Q: Which residue stands out at this site?

A: A phenylalanine on a helix, beside leucine and isoleucine side chains and near polar loops. The target is a STAS/SEC14 domain-containing protein from Flavobacteriaceae, and the binder is a nanobody. Every structure and outcome here comes from a prediction model, with nothing measured in an assay.

Q: The target sequence is: MSKKVDLEFGSVEFYDSFAVGVINEGVDLKSCENKYLLNTFENEYKNKPFGFISNRIHSYSVDPTVYKETSELKNLVAIAVVMSNPVQRLSVEIEKLFFDKPFEYFMDLEEAKNWIKTRVQ

The starting nanobody is: QVQLQESGGGLVQAGGSLRLSCAASGTISSTEFMGWYRQAPGKEREFVATITGPDSTWYADSVKGRFTISRDNAKNTVYLQMNSLKPEDTAVYYCAVFRYLGGNRFYWGQGTQVTVSS

The two are predicted to dock like this:
Amino acid sequence: MSKKVDLEFGSVEFYDSFAVGVINEGVDLKSCENKYLLNTFENEYKNKPFGFISNRIHSYSVDPTVYKETSELKNLVAIAVVMSNPVQRLSVEIEKLFFDKPFEYFMDLEEAKNWIKTRVQ
Amino acid sequence: QVQLQESGGGLVQAGGSLRLSCAASGTISSTEFMGWYRQAPGKEREFVATITGPDSTWYADSVKGRFTISRDNAKNTVYLQMNSLKPEDTAVYYCAVFRYLGGNRFYWGQGTQVTVSS
């Protein structure tokens, strides 16, 4: 069972213990967009531990330093990134540097969901 | 637009040291990440080290404590000091600039070969 929320720059599908986000083609995700996304997580999960899956089916950019802000959300316990193209790995590795909790990348969404579930237990 | 030239590679015995340099010939903004990647034969290119902002440094787990990245902003140059080298460090080392604003982009140097013999 999941709930989907549309944002100006993407969408988030909320499951019981994790969310799956899809950011629109061509977005530059910076602090402003990230804060809106984090607020959406807080509204849905409150203080419940959860993981986040970034499903990268569109081409967009992320200011890697926003992950410092993301790390401050105490009940977000892990991030998984699902890449649609192996070349994305190099930039995702830079993003990983700024998140101080478990962060992994995958080529398969179901694999990412399984991994995230192990982190939130 | 940005051109990168590596130097300092070579052949060295295990346990030895090398220092790589990368000079940039274009404009590097303060919001870009300069760093080092490497590619061993038959493997994918992998992250080694980057230096960001006011000298914040980041390393791959496999090189932490052995490699040190530094930057000379006046010369638009980054350095990689590689100590306690191991045969598994053998690779072509690439200098890179990563730019995220306006779409993720990497600018790569030509690469410099590092070979560590046992």

Numbering runs sequentially along each chain. What does the first trial, Phe98Tyr + Gly103Leu in the binder's CDR3, do?

A: Binder Phe98 rests against target Ser91 and Ile94, while Gly103 grazes target Asp28 and Ser61. Predicted affinity rises, and this becomes the incumbent, the best design so far. Tyr98 keeps both partners and Leu103 finds no steady one, so the contacts leave the gain unexplained.

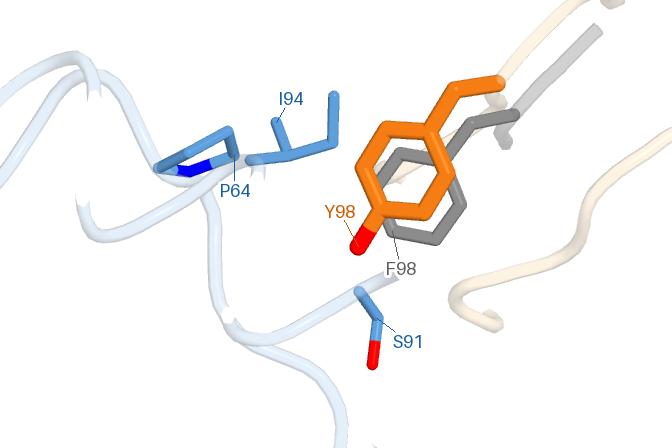
Phe98Tyr near target Pro64, Ser91 and Ile94, with the old side chain gray, the new one orange and target residues blue. Dashes in these pictures mark polar contacts in a single prediction; the text follows the consensus of the predictions, so the two can differ.

Q: What about Phe106Leu, also in CDR3?

A: Phe106 lies against target Leu90 and Ser91. The variant ranks far worse and is dropped. No reliable binding pose emerges, suggesting that this helix needs a broad ring to cover it.

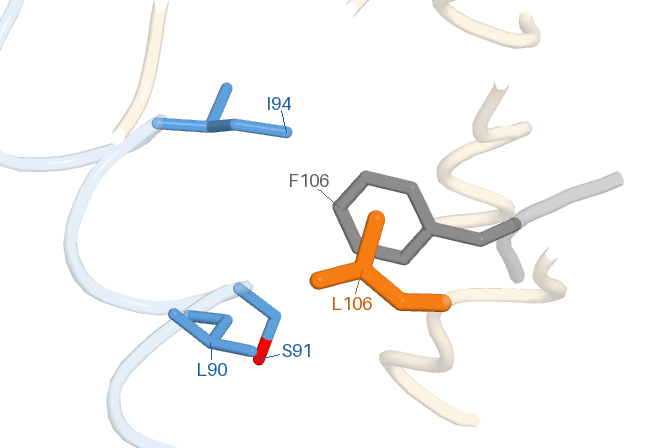
Phe106Leu near target Leu90, Ser91 and Ile94.

Q: And Tyr100Trp?

A: This CDR3 tyrosine touches target Asp63 and Pro64. The modelled interface improves, giving a new incumbent. Trp100 also reaches target Lys30 and Val62, and its backbone hydrogen-bonds to target Ser61. The larger ring probably spans more of these loops.

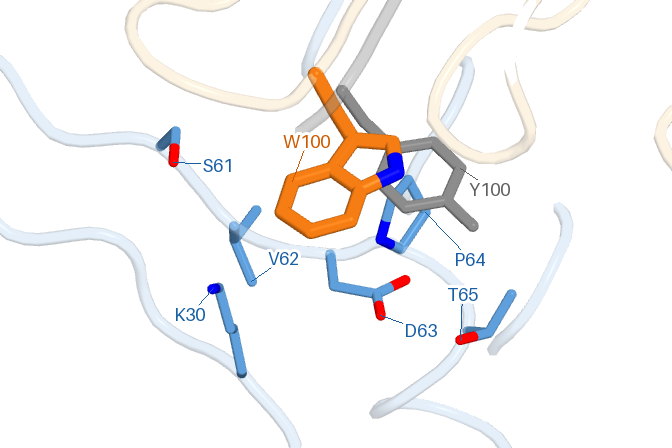
Tyr100Trp among target Lys30, Ser61, Val62, Asp63 and Pro64.

Q: How does Glu32Asp in CDR1 fare?

A: Glu32 has no stable partner on the target. Predicted affinity falls, so it stays. Asp32 has no partner either, but packing shifts elsewhere, with binder Thr52 leaving target Phe98. The effect is presumably indirect.

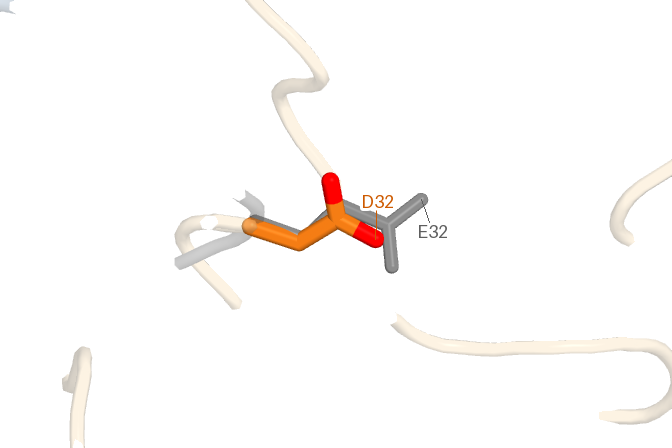
Glu32Asp, with no target residue close enough to draw.

Q: What follows from Asn104His + Phe106Asn?

A: In CDR3, Asn104 touches target Ser61, and Phe106 covers target Leu90 and Ser91. The modelled interface deteriorates sharply, and the incumbent stands. The binder cannot be placed confidently. Losing the ring is a plausible cause, though the changes are not separated.

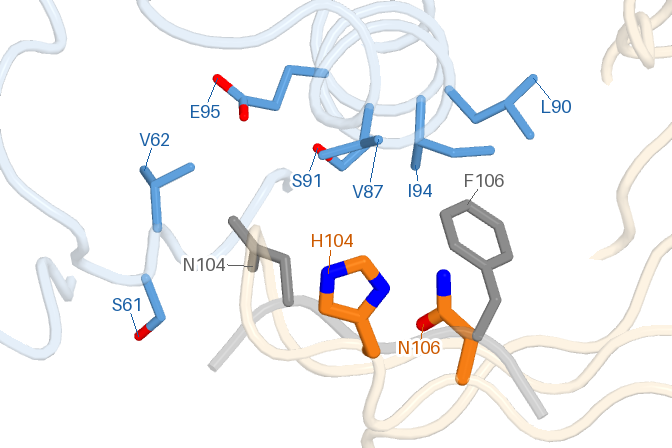
Asn104His + Phe106Asn overlaid on the incumbent's pose, near target Ser61, Leu90, Ser91 and Ile94.

Q: What about Thr52Phe in CDR2?

A: Thr52 sits against target Phe98. The variant ranks worse and is set aside. The new ring meets target Thr65 instead, and binder Trp100 loses its backbone hydrogen bond. The extra bulk may displace the binder.

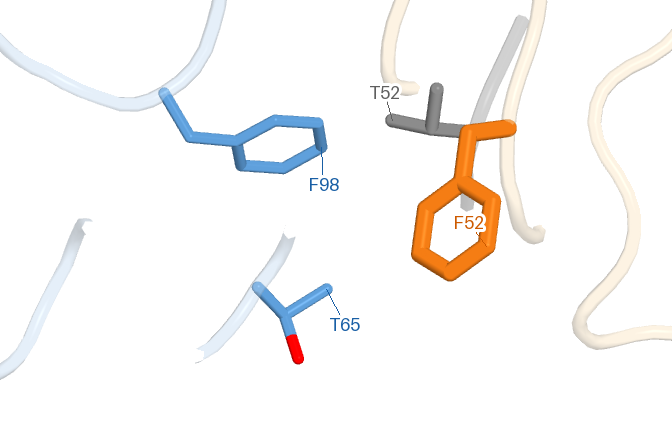
Thr52Phe near target Thr65 and Phe98.

Q: And Leu101Gly in CDR3?

A: Leu101 leans on target Asp28. The change is predicted to impair binding and is not kept. Gly101 forms a backbone hydrogen bond to target Ser61, while Trp100 loses its own. Leucine likely supplies packing and restrains the loop.

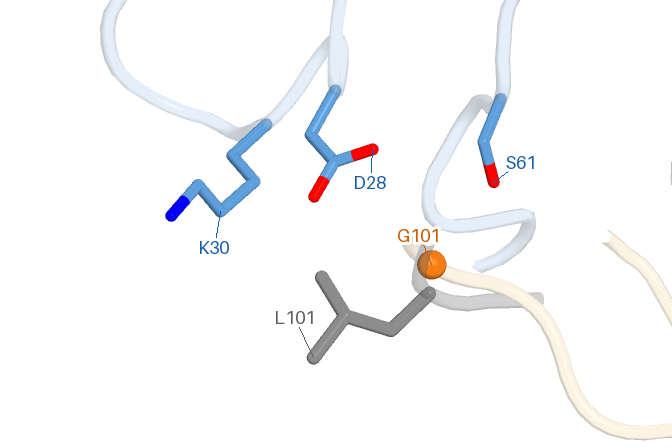
Leu101Gly near target Asp28, Lys30 and Ser61.

Q: How does Phe106Gln do?

A: It replaces the ring over target Leu90 and Ser91. Predicted affinity falls steeply, so Phe106 remains. The pose becomes uncertain, as with leucine; a flexible amide presumably cannot replace a flat, nonpolar face either.

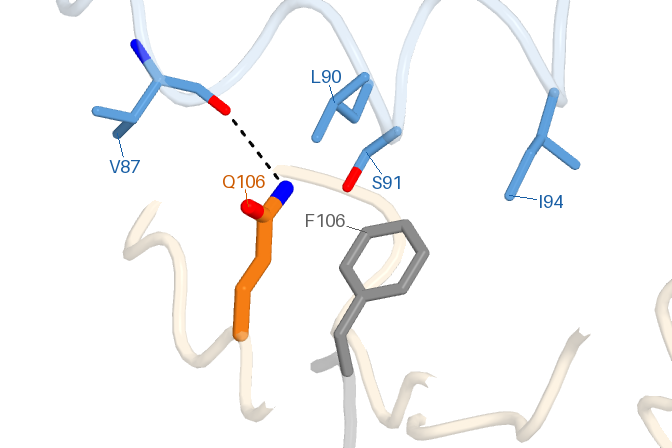
Phe106Gln near target Val87, Leu90, Ser91 and Ile94.

Q: What does Tyr98Trp do?

A: Binder Tyr98 contacts target Ser91 and Ile94. The variant ranks far worse and is discarded. No dependable pose is found. Since phenylalanine and tyrosine both fit, the double ring is probably too large.

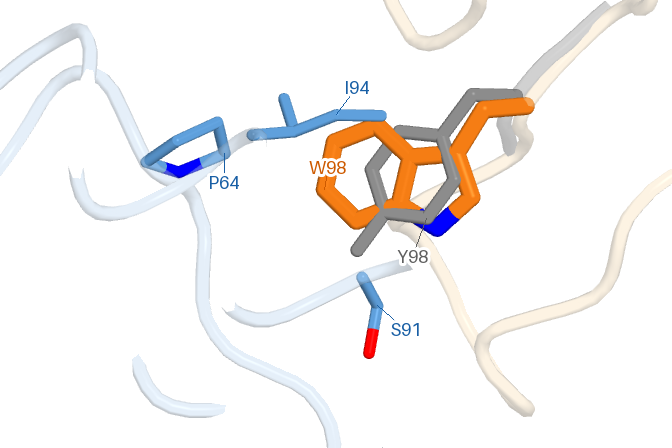
Tyr98Trp near target Pro64, Ser91 and Ile94.

Q: And Trp100His?

A: Trp100 spans target Lys30, Val62, Asp63 and Pro64, with a backbone bond to target Ser61. The modelled interface deteriorates greatly, so tryptophan stays. Histidine retains only Asp63 and Pro64. Tyrosine has the same partners, so a broad, less polar ring seems to matter.

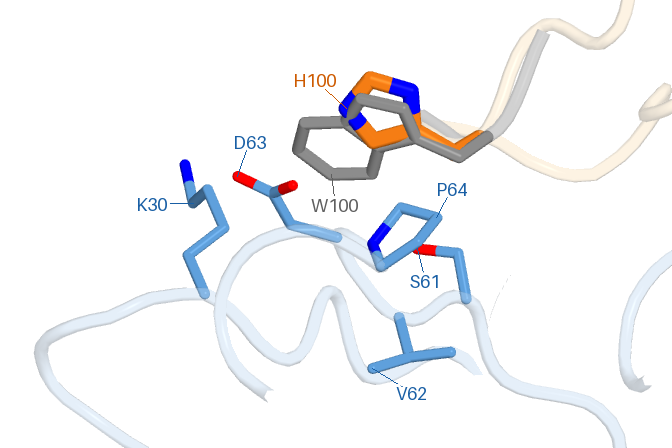
Trp100His among target Lys30, Ser61, Val62, Asp63 and Pro64.

Q: What comes of Trp58Phe + Leu101Ile + Phe106Ser?

A: Trp58 in CDR2 covers target Leu97 and Phe98, Leu101 meets target Asp28, and Phe106 meets target Leu90 and Ser91. The set is predicted to impair binding severely and is dropped. It yields no trustworthy pose. Losing Phe106 could suffice, but the blame cannot be divided.

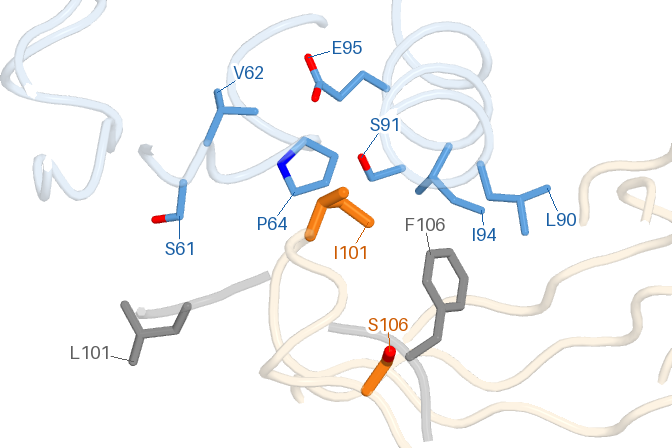
Leu101Ile + Phe106Ser overlaid on the incumbent's pose, near target Ser61, Pro64, Leu90 and Ile94.

Q: And Gly102Leu + Asn104Gly + Phe106Asp?

A: The Gly102 backbone hydrogen-bonds to target Asp28, Asn104 touches target Ser61, and Phe106 lies on target Leu90 and Ser91. This ranks far worse, leaving the incumbent in place. The binder's placement is unresolved. A charge beside target Leu90 is likely costly, though the other changes may contribute.

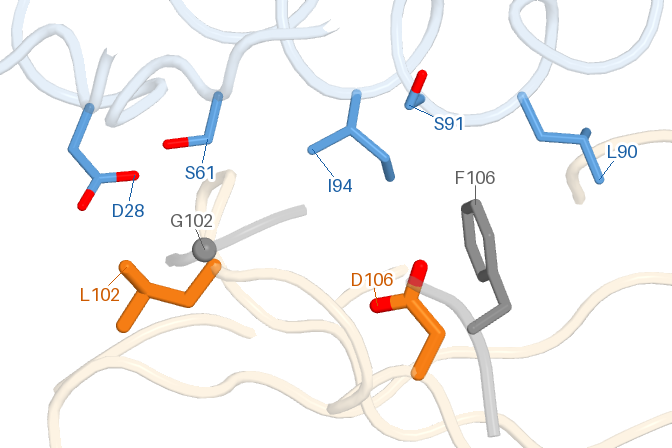
Gly102Leu + Phe106Asp overlaid on the incumbent's pose, near target Asp28, Ser61, Leu90 and Ser91.

Q: What about the reversion Leu103Gly?

A: Leu103 only brushes target Ser61. Predicted affinity rises, and the variant becomes the incumbent. Gly103 makes little contact, but binder Asn104 gains a hydrogen bond to the backbone of target Tyr60. Glycine may let the loop turn more easily.

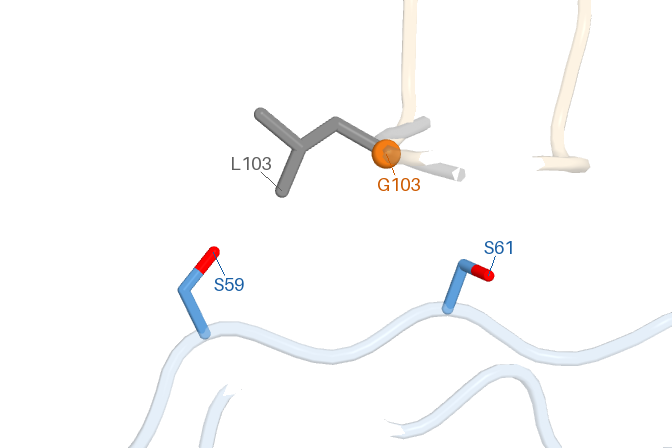
Leu103Gly near target Ser59 and Ser61.

Q: How does Thr52Val + Gly102Ser fare?

A: Thr52 touches target Phe98, and the Gly102 backbone binds target Asp28. The modelled interface deteriorates, so neither is kept. Val52 has no lasting contact. Ser102 keeps the backbone bond, but Asn104 loses target Tyr60 and Ser91. Either change could be responsible.

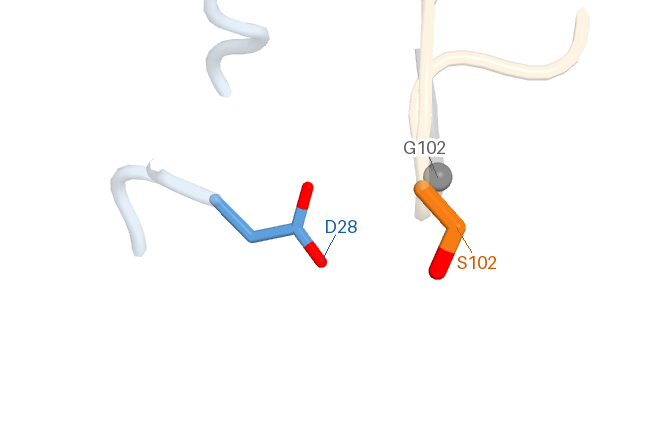
Gly102Ser beside target Asp28.

Q: And Phe33Ile in CDR1?

A: Phe33 bridges target Pro64, Ile94 and Phe98. The variant ranks worse and is not adopted. Isoleucine reaches only target Phe98, apparently lacking the span to join loop and helix.

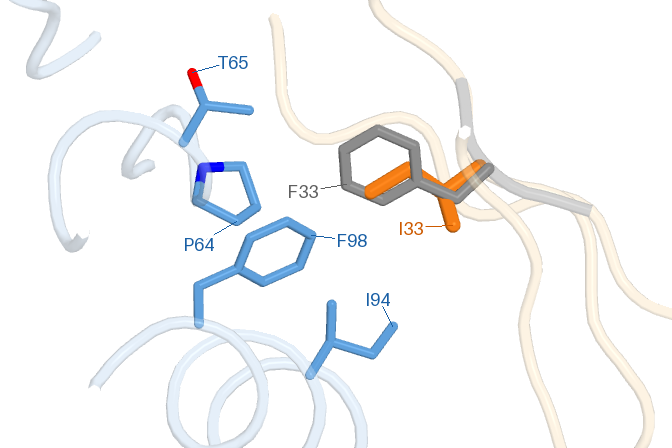
Phe33Ile near target Pro64, Ile94 and Phe98.

Q: What does Gly102Ser do alone?

A: Gly102 has its backbone bond to target Asp28. Predicted affinity falls, so glycine stays. The bond survives, but Asn104 again loses target Tyr60, suggesting that a side chain here distorts the turn. This might also explain the result with Thr52Val.

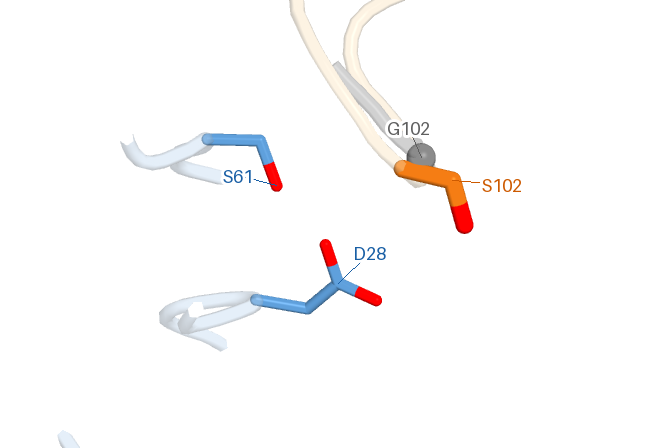
Gly102Ser near target Asp28 and Ser61.

Q: What about Glu32Asp + Trp58Tyr + Tyr98Phe?

A: Glu32 has no steady contact, Trp58 covers target Leu97 and Phe98, and binder Tyr98 meets target Ser91 and Ile94. The combination is predicted to improve binding and becomes the incumbent. Both rings keep their partners, and Asp32 still has none. Tyr58 adds a hydrogen bond to target Lys68, while Asn104 switches its bond from target Tyr60 to Ser91. No single change can be credited, and Glu32Asp ranks worse alone in an earlier background.

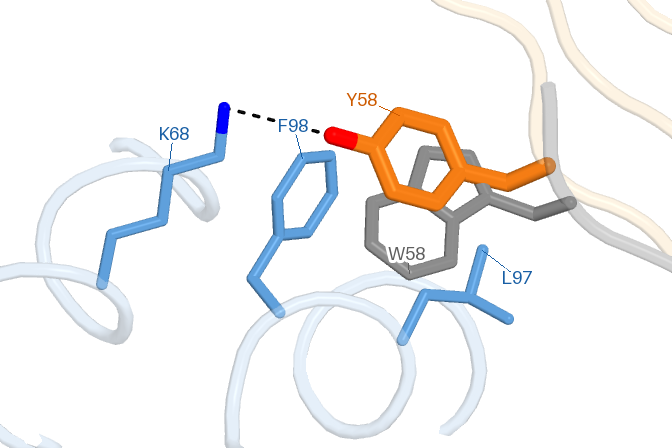
Trp58Tyr near target Lys68, Leu97 and Phe98.

Q: And Tyr58Phe?

A: Tyr58 rests on target Leu97 and Phe98 and hydrogen-bonds to target Lys68. Predicted affinity is essentially unchanged, and the incumbent holds. Phenylalanine keeps the packing without the bond, so the hydroxyl seems to add little.

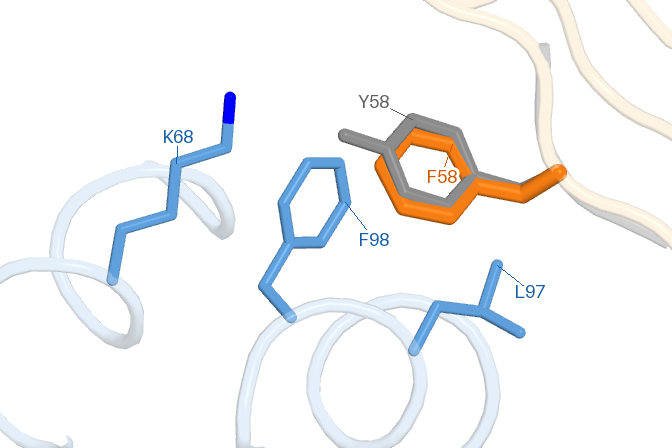
Tyr58Phe near target Lys68, Leu97 and Phe98.

Q: What does Tyr58Leu + Leu101Ile + Gly103Ser do?

A: Tyr58 contacts target Lys68, Leu97 and Phe98, Leu101 meets target Asp28, and Gly103 skims target Asp28 and Ser61. The variant ranks far worse and is dropped. Leu58 keeps the nonpolar partners, but Ile101 makes only glancing contact and Ser103 nothing steady. Binder Arg45 also loses its backbone bond to target Arg89. A disturbed CDR3 turn, the missing ring, or both may be responsible.

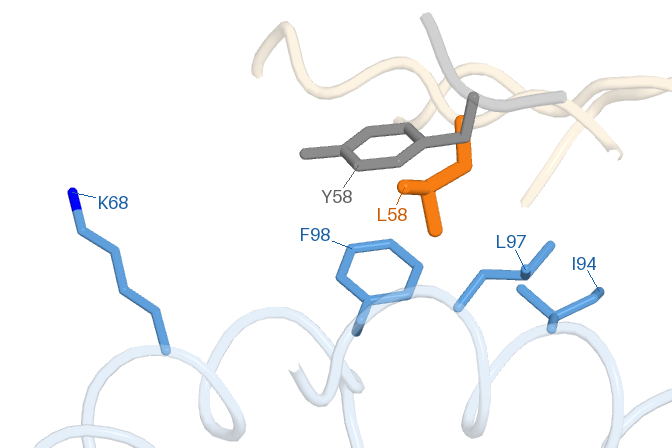
Tyr58Leu near target Lys68, Ile94, Leu97 and Phe98.

Q: Which design is best overall?

A: The one carrying Glu32Asp + Trp58Tyr + Tyr100Trp relative to the start. It ranks far better than the starting nanobody, and its interface is predicted confidently.

Its sequence is: QVQLQESGGGLVQAGGSLRLSCAASGTISSTDFMGWYRQAPGKEREFVATITGPDSTYYADSVKGRFTISRDNAKNTVYLQMNSLKPEDTAVYYCAVFRWLGGNRFYWGQGTQVTVSS

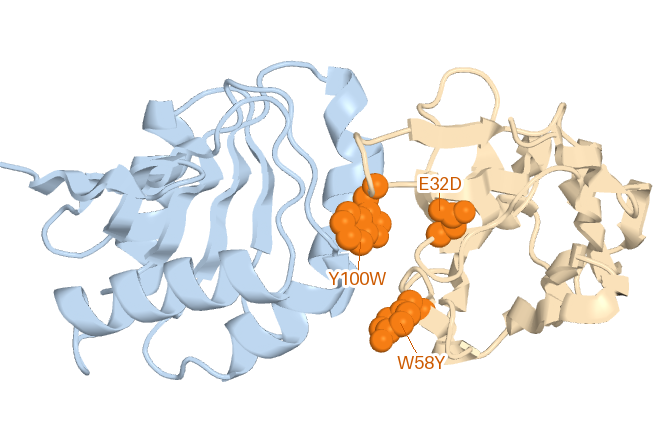
The final complex, with the target pale blue, the binder pale orange and side chains that differ from the start as orange spheres.

Q: What does this target want from a binder?

A: The predictions favor aromatic rings sized to each spot. Over target Leu90, Ser91, Ile94, Leu97 and Phe98, that means phenylalanine at binder positions 106 and 33, phenylalanine or tyrosine at 98, and tyrosine or phenylalanine at 58. The target loops around Pro64 favor tryptophan at binder 100, followed by Leu101 and glycines at 102 and 103.

The binder's framework contributes too, though no trial tests it: Tyr37 and Trp108 meet target Leu90, Phe47 meets target Leu97, and Glu44 forms a salt bridge with target Arg89.

The predictions argue against shrinking the rings at binder 33 or 100, adding bulk at 52, placing tryptophan at 98, or putting side chains on the two CDR3 glycines. Above all they favor keeping Phe106, since every variant without it loses a reliable pose.